User: The target is a Pseudomonas toxin-antitoxin system antitoxin component of the TIGR02293 family.

Target sequence: MSSSRQAQQFCSDSSSPLEALLNGREAASGSYSVYKLVESLTFDDLARMARAADESRESQMVAAVLGVSPSTVRRRFKHPGKLLNPDQGGRALRFSQVLTKAQDILGDRLTASRWFFEPAIGLGGEAPARLLLNPFGYELVVDLMTRIEYGVYH

Starting binder: SDDDFENLTEEELAELAEEEAEGGTPASAFAAYKRLFRHTKRKAKEAGGPTEKQRELLIYAMDSIEYFKKKLQ

Structure prediction before any mutation:
């Protein structure tokens, strides 16, 4: 059915947030490979991921991932090749994974983006974007998405 | 019947799901929200993309599916 399940969705016209972040890099499959991938991520990779998720919220998405003010985001646009620090890189990867799965489940980029920034009942009234700034909040979002995927598809 | 729900609007399906949430079982509510989600997603795809109301319904149904599935466990 797919190159996991969505082979006919290889069209790159609207890259997923994960594909946009990776920019042709191979997806990592082991802990060390993920570590090395995260260390390679730049601000430009993050900005590209954010545009793939929702162009109208690029700065908001970038600021959330970086944990910085909007004015800091604007200054970072001047240095697109600068590496993310390890915490930012890890967050960028995990945001991209959550957004990519949400787009698959909800069927639409803007619906996924709206969900990402709006309070969710399954998250105790917190937005996914807010929880993803906290390592324990991230685990809650991943667990939620896993259960949603099985519930929707099974 | 097997296609009784195919002729209902998204709002009618949402009302039925809410009725099941209030007076049904977790299993019946779960099934009702899955119908709402799938129906709304199909309609949005046929229309070339969701309306804002359909986006609301998709998110609402998705959250409700998870909530009631968790109650089955």
């Amino acid at each position: 059915m797919s190159s996991s399940r969505q082979a006919q969705q290889f069209c790159s016209d609207s890259s997923s947030p994960l594909e946009a972040l990776l920019n042709g890099r191979e997806a990592a499959s082991g802990s060390y490979s993920v570590y090395k991938l995260v260390e390679s991520l730049t601000f430009d990779d993050l900005a590209r991921m954010a545009r793939a998720a929702d162009e109208s919220r690029e700065s908001q998405m970038v600021a959330a991932v970086l944990g910085v003010s909007p004015s800091t985001v604007r200054r970072r646009f001047k240095h697109p090749g600068k590496l993310l620090n390890p915490d930012q890189g890890g967050r960028a990867l995990r945001f991209s994974q959550v957004l990519t799965k949400a787009q698959d489940i909800l069927g639409d980029r803007l619906t996924a983006s709206r969900w990402f920034f709006e309070p969710a009942i399954g998250l105790g009234g917190e937005a996914p974007a807010r929880l993803l700034l906290n390592p324990f909040g991230y685990e809650l979002v991943v667990d939620l998405m896993t259960r949603i995927e099985y519930g929707v598809y099974h | 019947s097997d296609d009784d729900f195919e002729n209902l609007t998204e709002e009618e399906l949402a009302e039925l799901a809410e009725e099941e949430a209030e007076g049904g079982t977790p299993a019946s509510a779960f099934a009702a929200y899955k119908r709402l989600f799938r129906h709304t997603k199909r309609k949005a795809k046929e229309a070339g993309g969701p309306t804002e109301k359909q986006r609301e319904l998709l998110i609402y149904a998705m959250d409700s599916i998870e909530y009631f599935k968790k109650k089955l466990q």

Advisor: Every structure and outcome discussed here is computed rather than measured.

User: What happens with L58→Y and E66→A in the binder's fourth helix?

Advisor: The pair is expected to reduce affinity. Binder L58 rests on target T111, while E66 lies against target L144, R147 and I148 and forms a salt bridge with R147. Alanine cannot make that bridge and tyrosine may crowd T111, but the mutant cannot be placed reliably, so either could be responsible. The starting binder remains the working design.

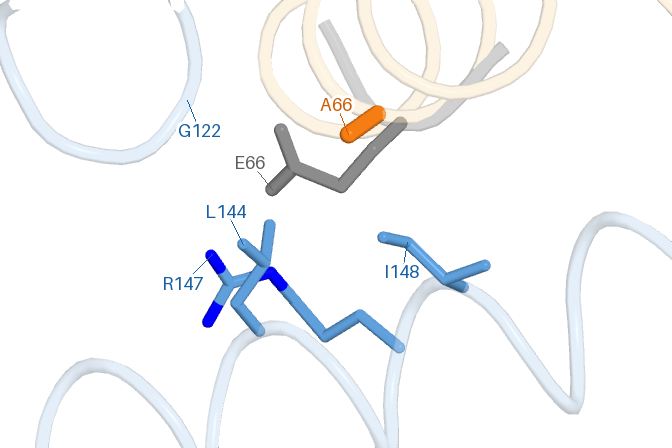
E66→A overlaid on the earlier pose near L144, R147 and I148, with the old side chain gray, the new one orange and target residues blue. Dashes in these pictures mark polar contacts in a single prediction; the description keeps to bonds found in a majority of the models.

User: How about E52→A and I59→L, in the same helix?

Advisor: This is a predicted loss, so neither is kept. Binder E52 pairs with target R114, and I59 nestles against target T111, R114 and W115. Removing the charge or reshaping the hydrophobic side chain could each hurt, though the new pose is too uncertain to tell.

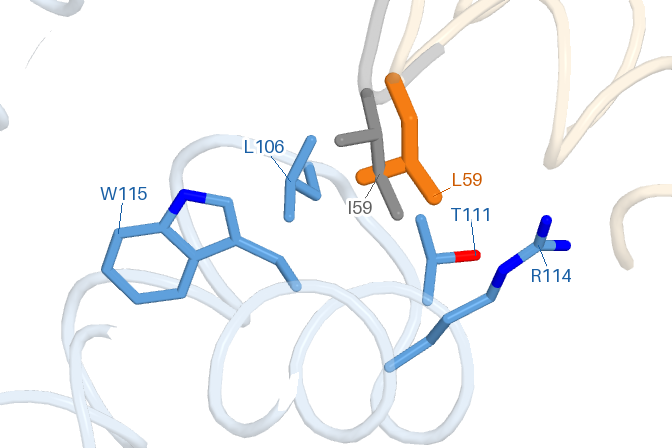
I59→L with target L106, T111, R114 and W115.

User: And Y67→K, further along that helix?

Advisor: That brings a large predicted gain and becomes the working design. Neither side chain touches the target consistently, and binder R38 actually loses its hydrogen bond to the backbone of target V152. The contacts do not explain this result.

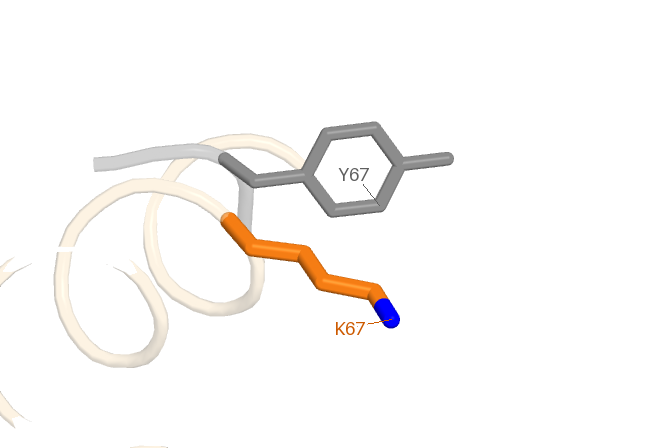
Y67→K, with no target residue close enough to draw.

User: What do F30→W, F37→I and G49→F do?

Advisor: They are expected to make a much weaker binder and are dropped. In the binder's third helix, F30 grazes target G151 and F37 covers the hydrophobic I105, L106 and V152. Loop residue G49 has no lasting contact. Isoleucine may cover that patch poorly, or the loop may need glycine's flexibility, but no dependable pose emerges.

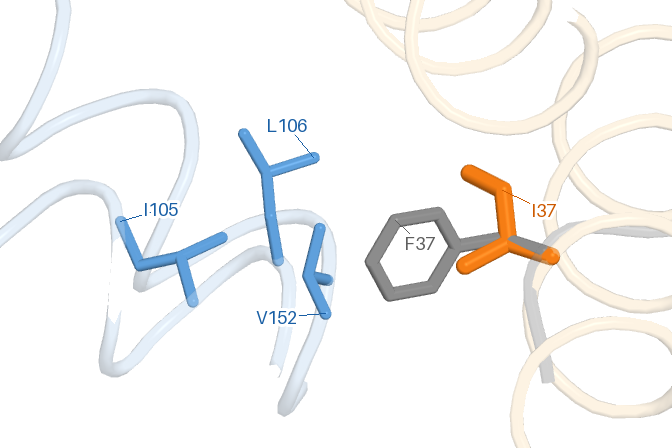
F37→I overlaid on the earlier pose beside target I105, L106 and V152.

User: What about K34→V, K41→M and G49→Y?

Advisor: A large loss is predicted, and the working design stays. Both lysines belong to the third helix: K34 hydrogen-bonds to the backbone of target H154, and K41 to the I105 backbone and to Y153. Valine and methionine side chains cannot donate those bonds. However, the loop glycine also changes, and the binder's position is unresolved.

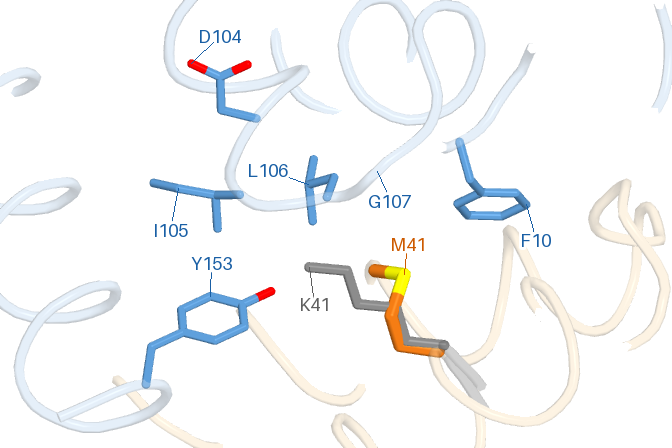
K41→M with target residues including I105, L106 and Y153.

User: Suppose the mutations are K34→H, G48→P and G49→L?

Advisor: These are expected to reduce affinity sharply and are set aside. Histidine may be too short to keep the bond to target H154. Neither binder glycine holds on to the target, but replacing them could distort the loop between the third and fourth helices. Without a trustworthy pose, both explanations are tentative.

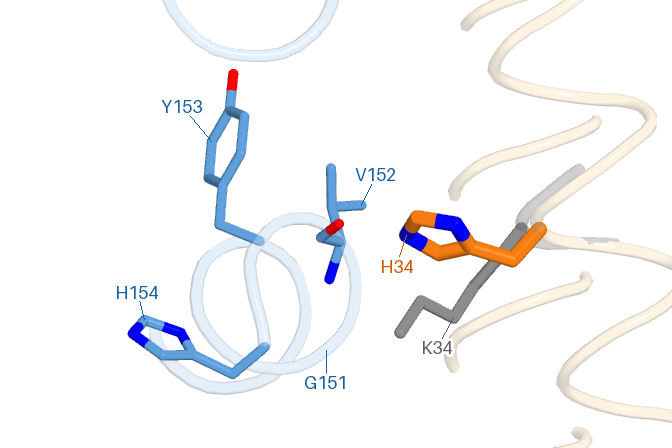
K34→H overlaid on the earlier pose near target V152, Y153 and H154.

User: How does K41→Y fare with R55→K?

Advisor: The result is a large predicted loss, so the working design stands. Binder R55, in the fourth helix, bridges to target D108 and leans on L110 and T111. Lysine keeps its charge but changes its shape, while tyrosine may not fit where K41 meets I105 and Y153. The modelled complex is too uncertain to separate these effects.

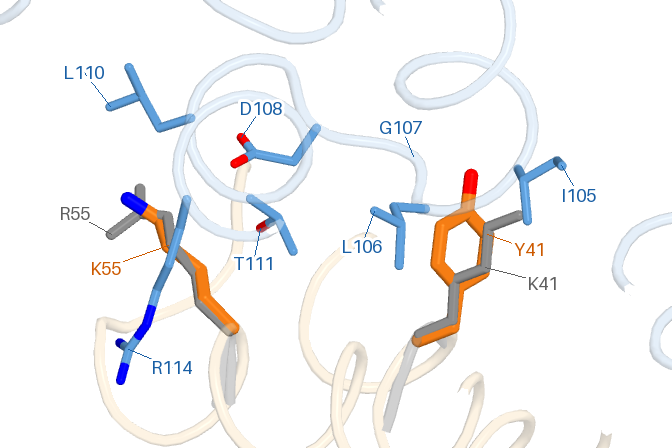
K41→Y and R55→K overlaid on the earlier pose near target I105, D108, L110 and T111.

User: What follows from P50→A and K69→R?

Advisor: This is expected to be a stronger binder, and it becomes the working design. In the loop, A50 keeps proline's contact with target D108 and adds a backbone hydrogen bond to it, plausibly because alanine has the amide hydrogen that proline lacks. In the fourth helix, residue 69 switches from target Y150 to R147, despite the like charges.

Binder K41 and D63 gain contacts with target L106 and I121 respectively, while I65 leaves G151 and E66 leaves I148. Neither mutation can be credited alone.

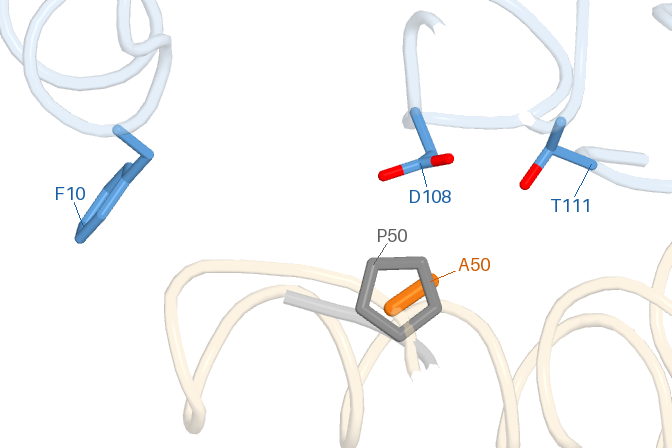
P50→A with target F10, D108 and T111.

User: Does D63→N in the fourth helix matter?

Advisor: Predicted affinity is essentially unchanged, so it is not kept. Both side chains touch target I121, and binder E66 picks up a contact with G122. The charge at 63 seems unimportant beside this nonpolar neighbour.

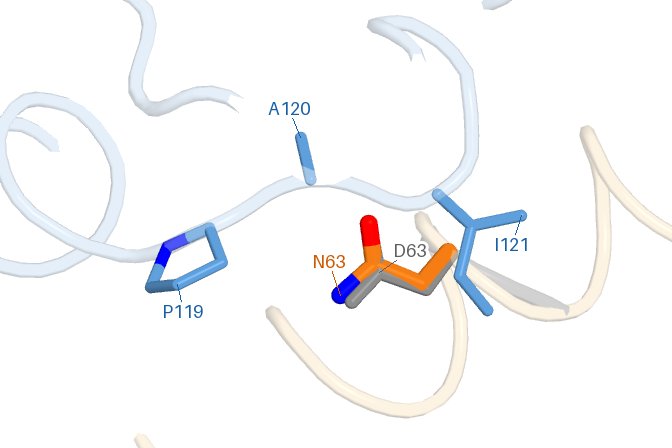
D63→N beside target P119, A120 and I121.

User: And D63→N together with D3→E and K43→R?

Advisor: Again no real change is predicted, and the working design stays. N63 still meets target I121. Binder positions 3 and 43, in the first and third helices, keep their charges and have no persistent target contact before or after.

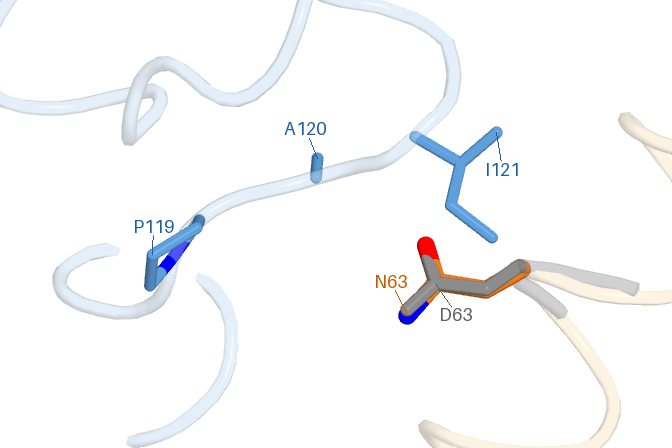
D63→N in this combination, with target P119, A120 and I121.

User: What about E52→D with L58→Y?

Advisor: The pair is expected to lower affinity substantially and is discarded. Aspartate shortens the side chain that reaches target R114, and tyrosine adds bulk beside T111. No reliable pose is found. Both designs containing Y58 are predicted losses, which casts suspicion on it without isolating it.

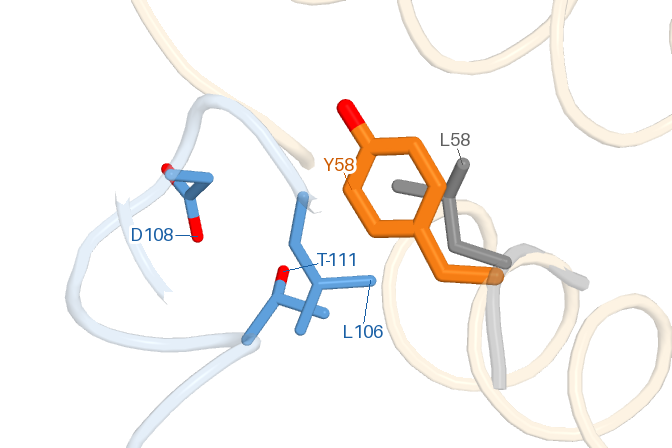
L58→Y near target L106, D108 and T111.

User: What does R55→N do alone?

Advisor: It gives a large predicted loss and is not adopted. Asparagine touches and hydrogen-bonds to target T111, but gives up the D108 salt bridge and the L110 contact. Binder E52 also loses its bridge to R114, although E56 now rests against that arginine. Asparagine may be too short to support this part of the interface.

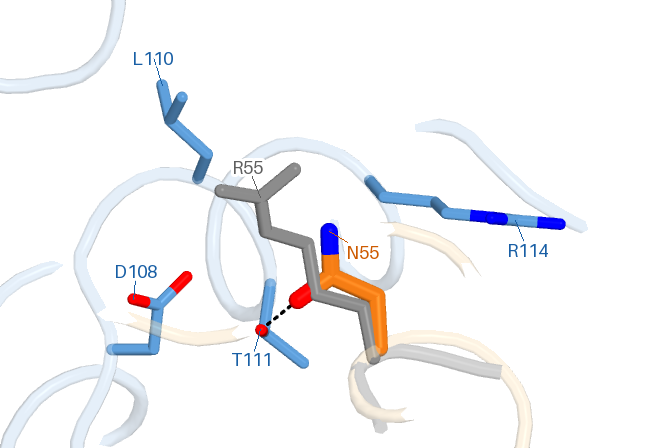
R55→N with target D108, L110, T111 and R114.

User: How about K70→R, near the end of the fourth helix?

Advisor: Affinity is expected to stay about level, so K70 remains. Lysine only brushes target G122, whereas arginine settles against it and hydrogen-bonds to its backbone. Binder E56 also gains contact with R114. The new arginine sits near positively charged target R147, which may offset these additions.

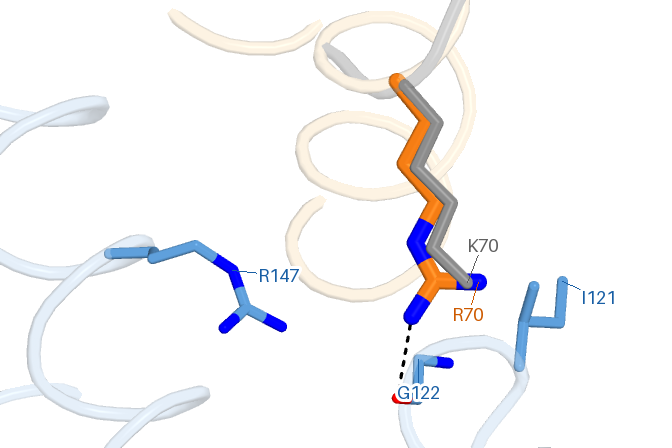
K70→R near target I121, G122 and R147.

User: And I59→P?

Advisor: That is expected to be a weaker binder, so I59 stays. Proline still touches target T111 and W115 but no longer R114, and binder E56 loses its salt bridge there. Binder D63 gains contact with A120 and backbone hydrogen bonds with I121 and G122, apparently without compensating. Proline probably fills the site less well and strains the helix.

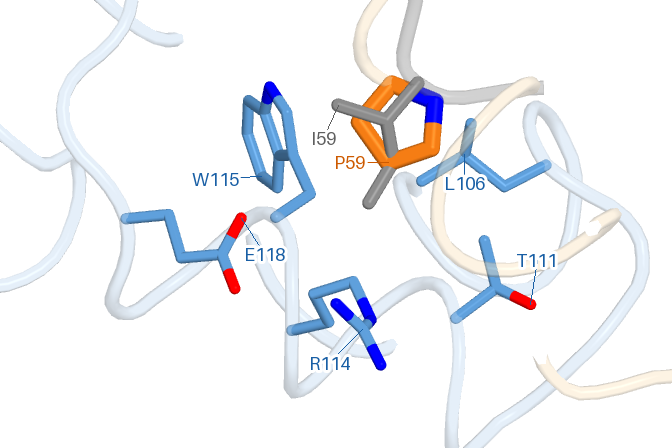
I59→P with target residues including T111, R114 and W115.

User: What if the charge is reversed with E56→R?

Advisor: The prediction is about even, and the mutation is not retained. This fourth-helix residue trades a salt bridge with target R114 for direct contact between like-charged side chains. That bridge therefore seems dispensable, or the new contact makes up for it.

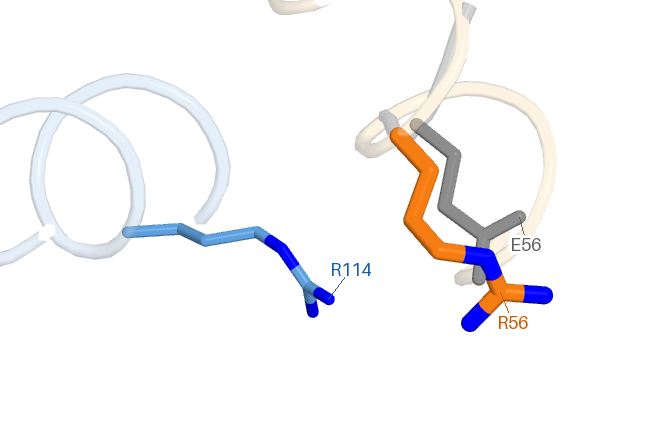
E56→R beside target R114.

User: What comes of E52→D, R55→Q and E56→K together?

Advisor: They are expected to enhance affinity and enter the working design. Binder D52 keeps the salt bridge to target R114. Q55 gives up the D108 bridge but retains L110 and T111, and now touches and hydrogen-bonds to R114. K56 lies along R114 despite its charge. Binder F30 and I65 gain contact with G151, and K41 with G107, while D63 leaves I121.

Glutamine is longer than asparagine, which may let it preserve contacts that N55 loses, though the three mutations' contributions cannot be separated.

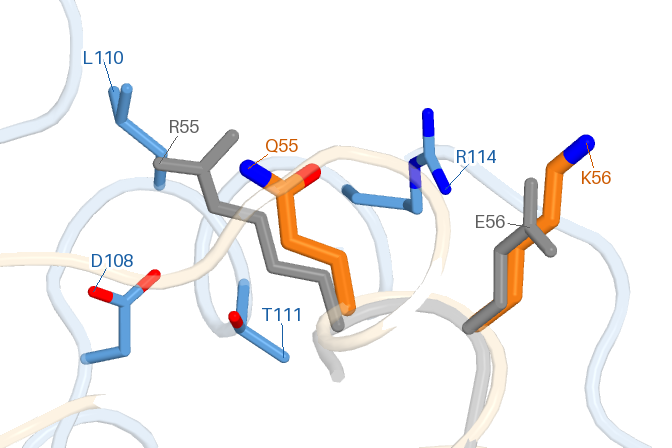
R55→Q and E56→K with target D108, L110, T111 and R114.

User: Which design is best overall?

Advisor: That last one, carrying P50→A, E52→D, R55→Q, E56→K, Y67→K and K69→R. It has a confidently modelled interface and a large predicted gain over the start.

Final binder: SDDDFENLTEEELAELAEEEAEGGTPASAFAAYKRLFRHTKRKAKEAGGATDKQQKLLIYAMDSIEKFRKKLQ

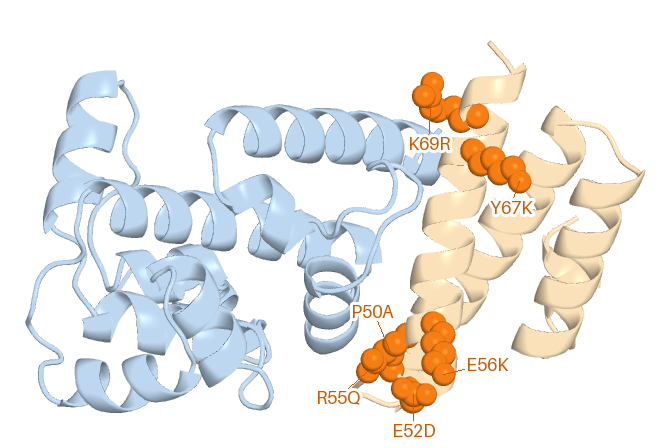
The whole final complex, with the target pale blue, the binder pale orange and side chains that differ from the start as orange spheres.

User: So what does this target want from a binder?

Advisor: The predictions favor a hydrophobic core: binder F37 against target I105, L106 and V152, L58 and I59 around T111, and M62 against L106, W115 and I148. F30 and I65 flank G151. Around this core, they favor hydrogen-bond donors at 34 and 41, a backbone bond from A50 to D108, and acidic side chains at 52 and 66 facing R114 and R147. Many of these preferences rest on modelled contacts or combined mutations.

Position 55 appears to need a polar side chain long enough to reach L110, but not necessarily a charge. Lysine is favored over tyrosine at 67, for reasons the contacts do not reveal, while 56, 63 and 70 tolerate the changes tried.

The predictions argue against asparagine at 55 and proline at 59. Less firmly, since these always come with other mutations, they discourage tyrosine at 58, bulky replacements for G49, and replacing K34 or K41.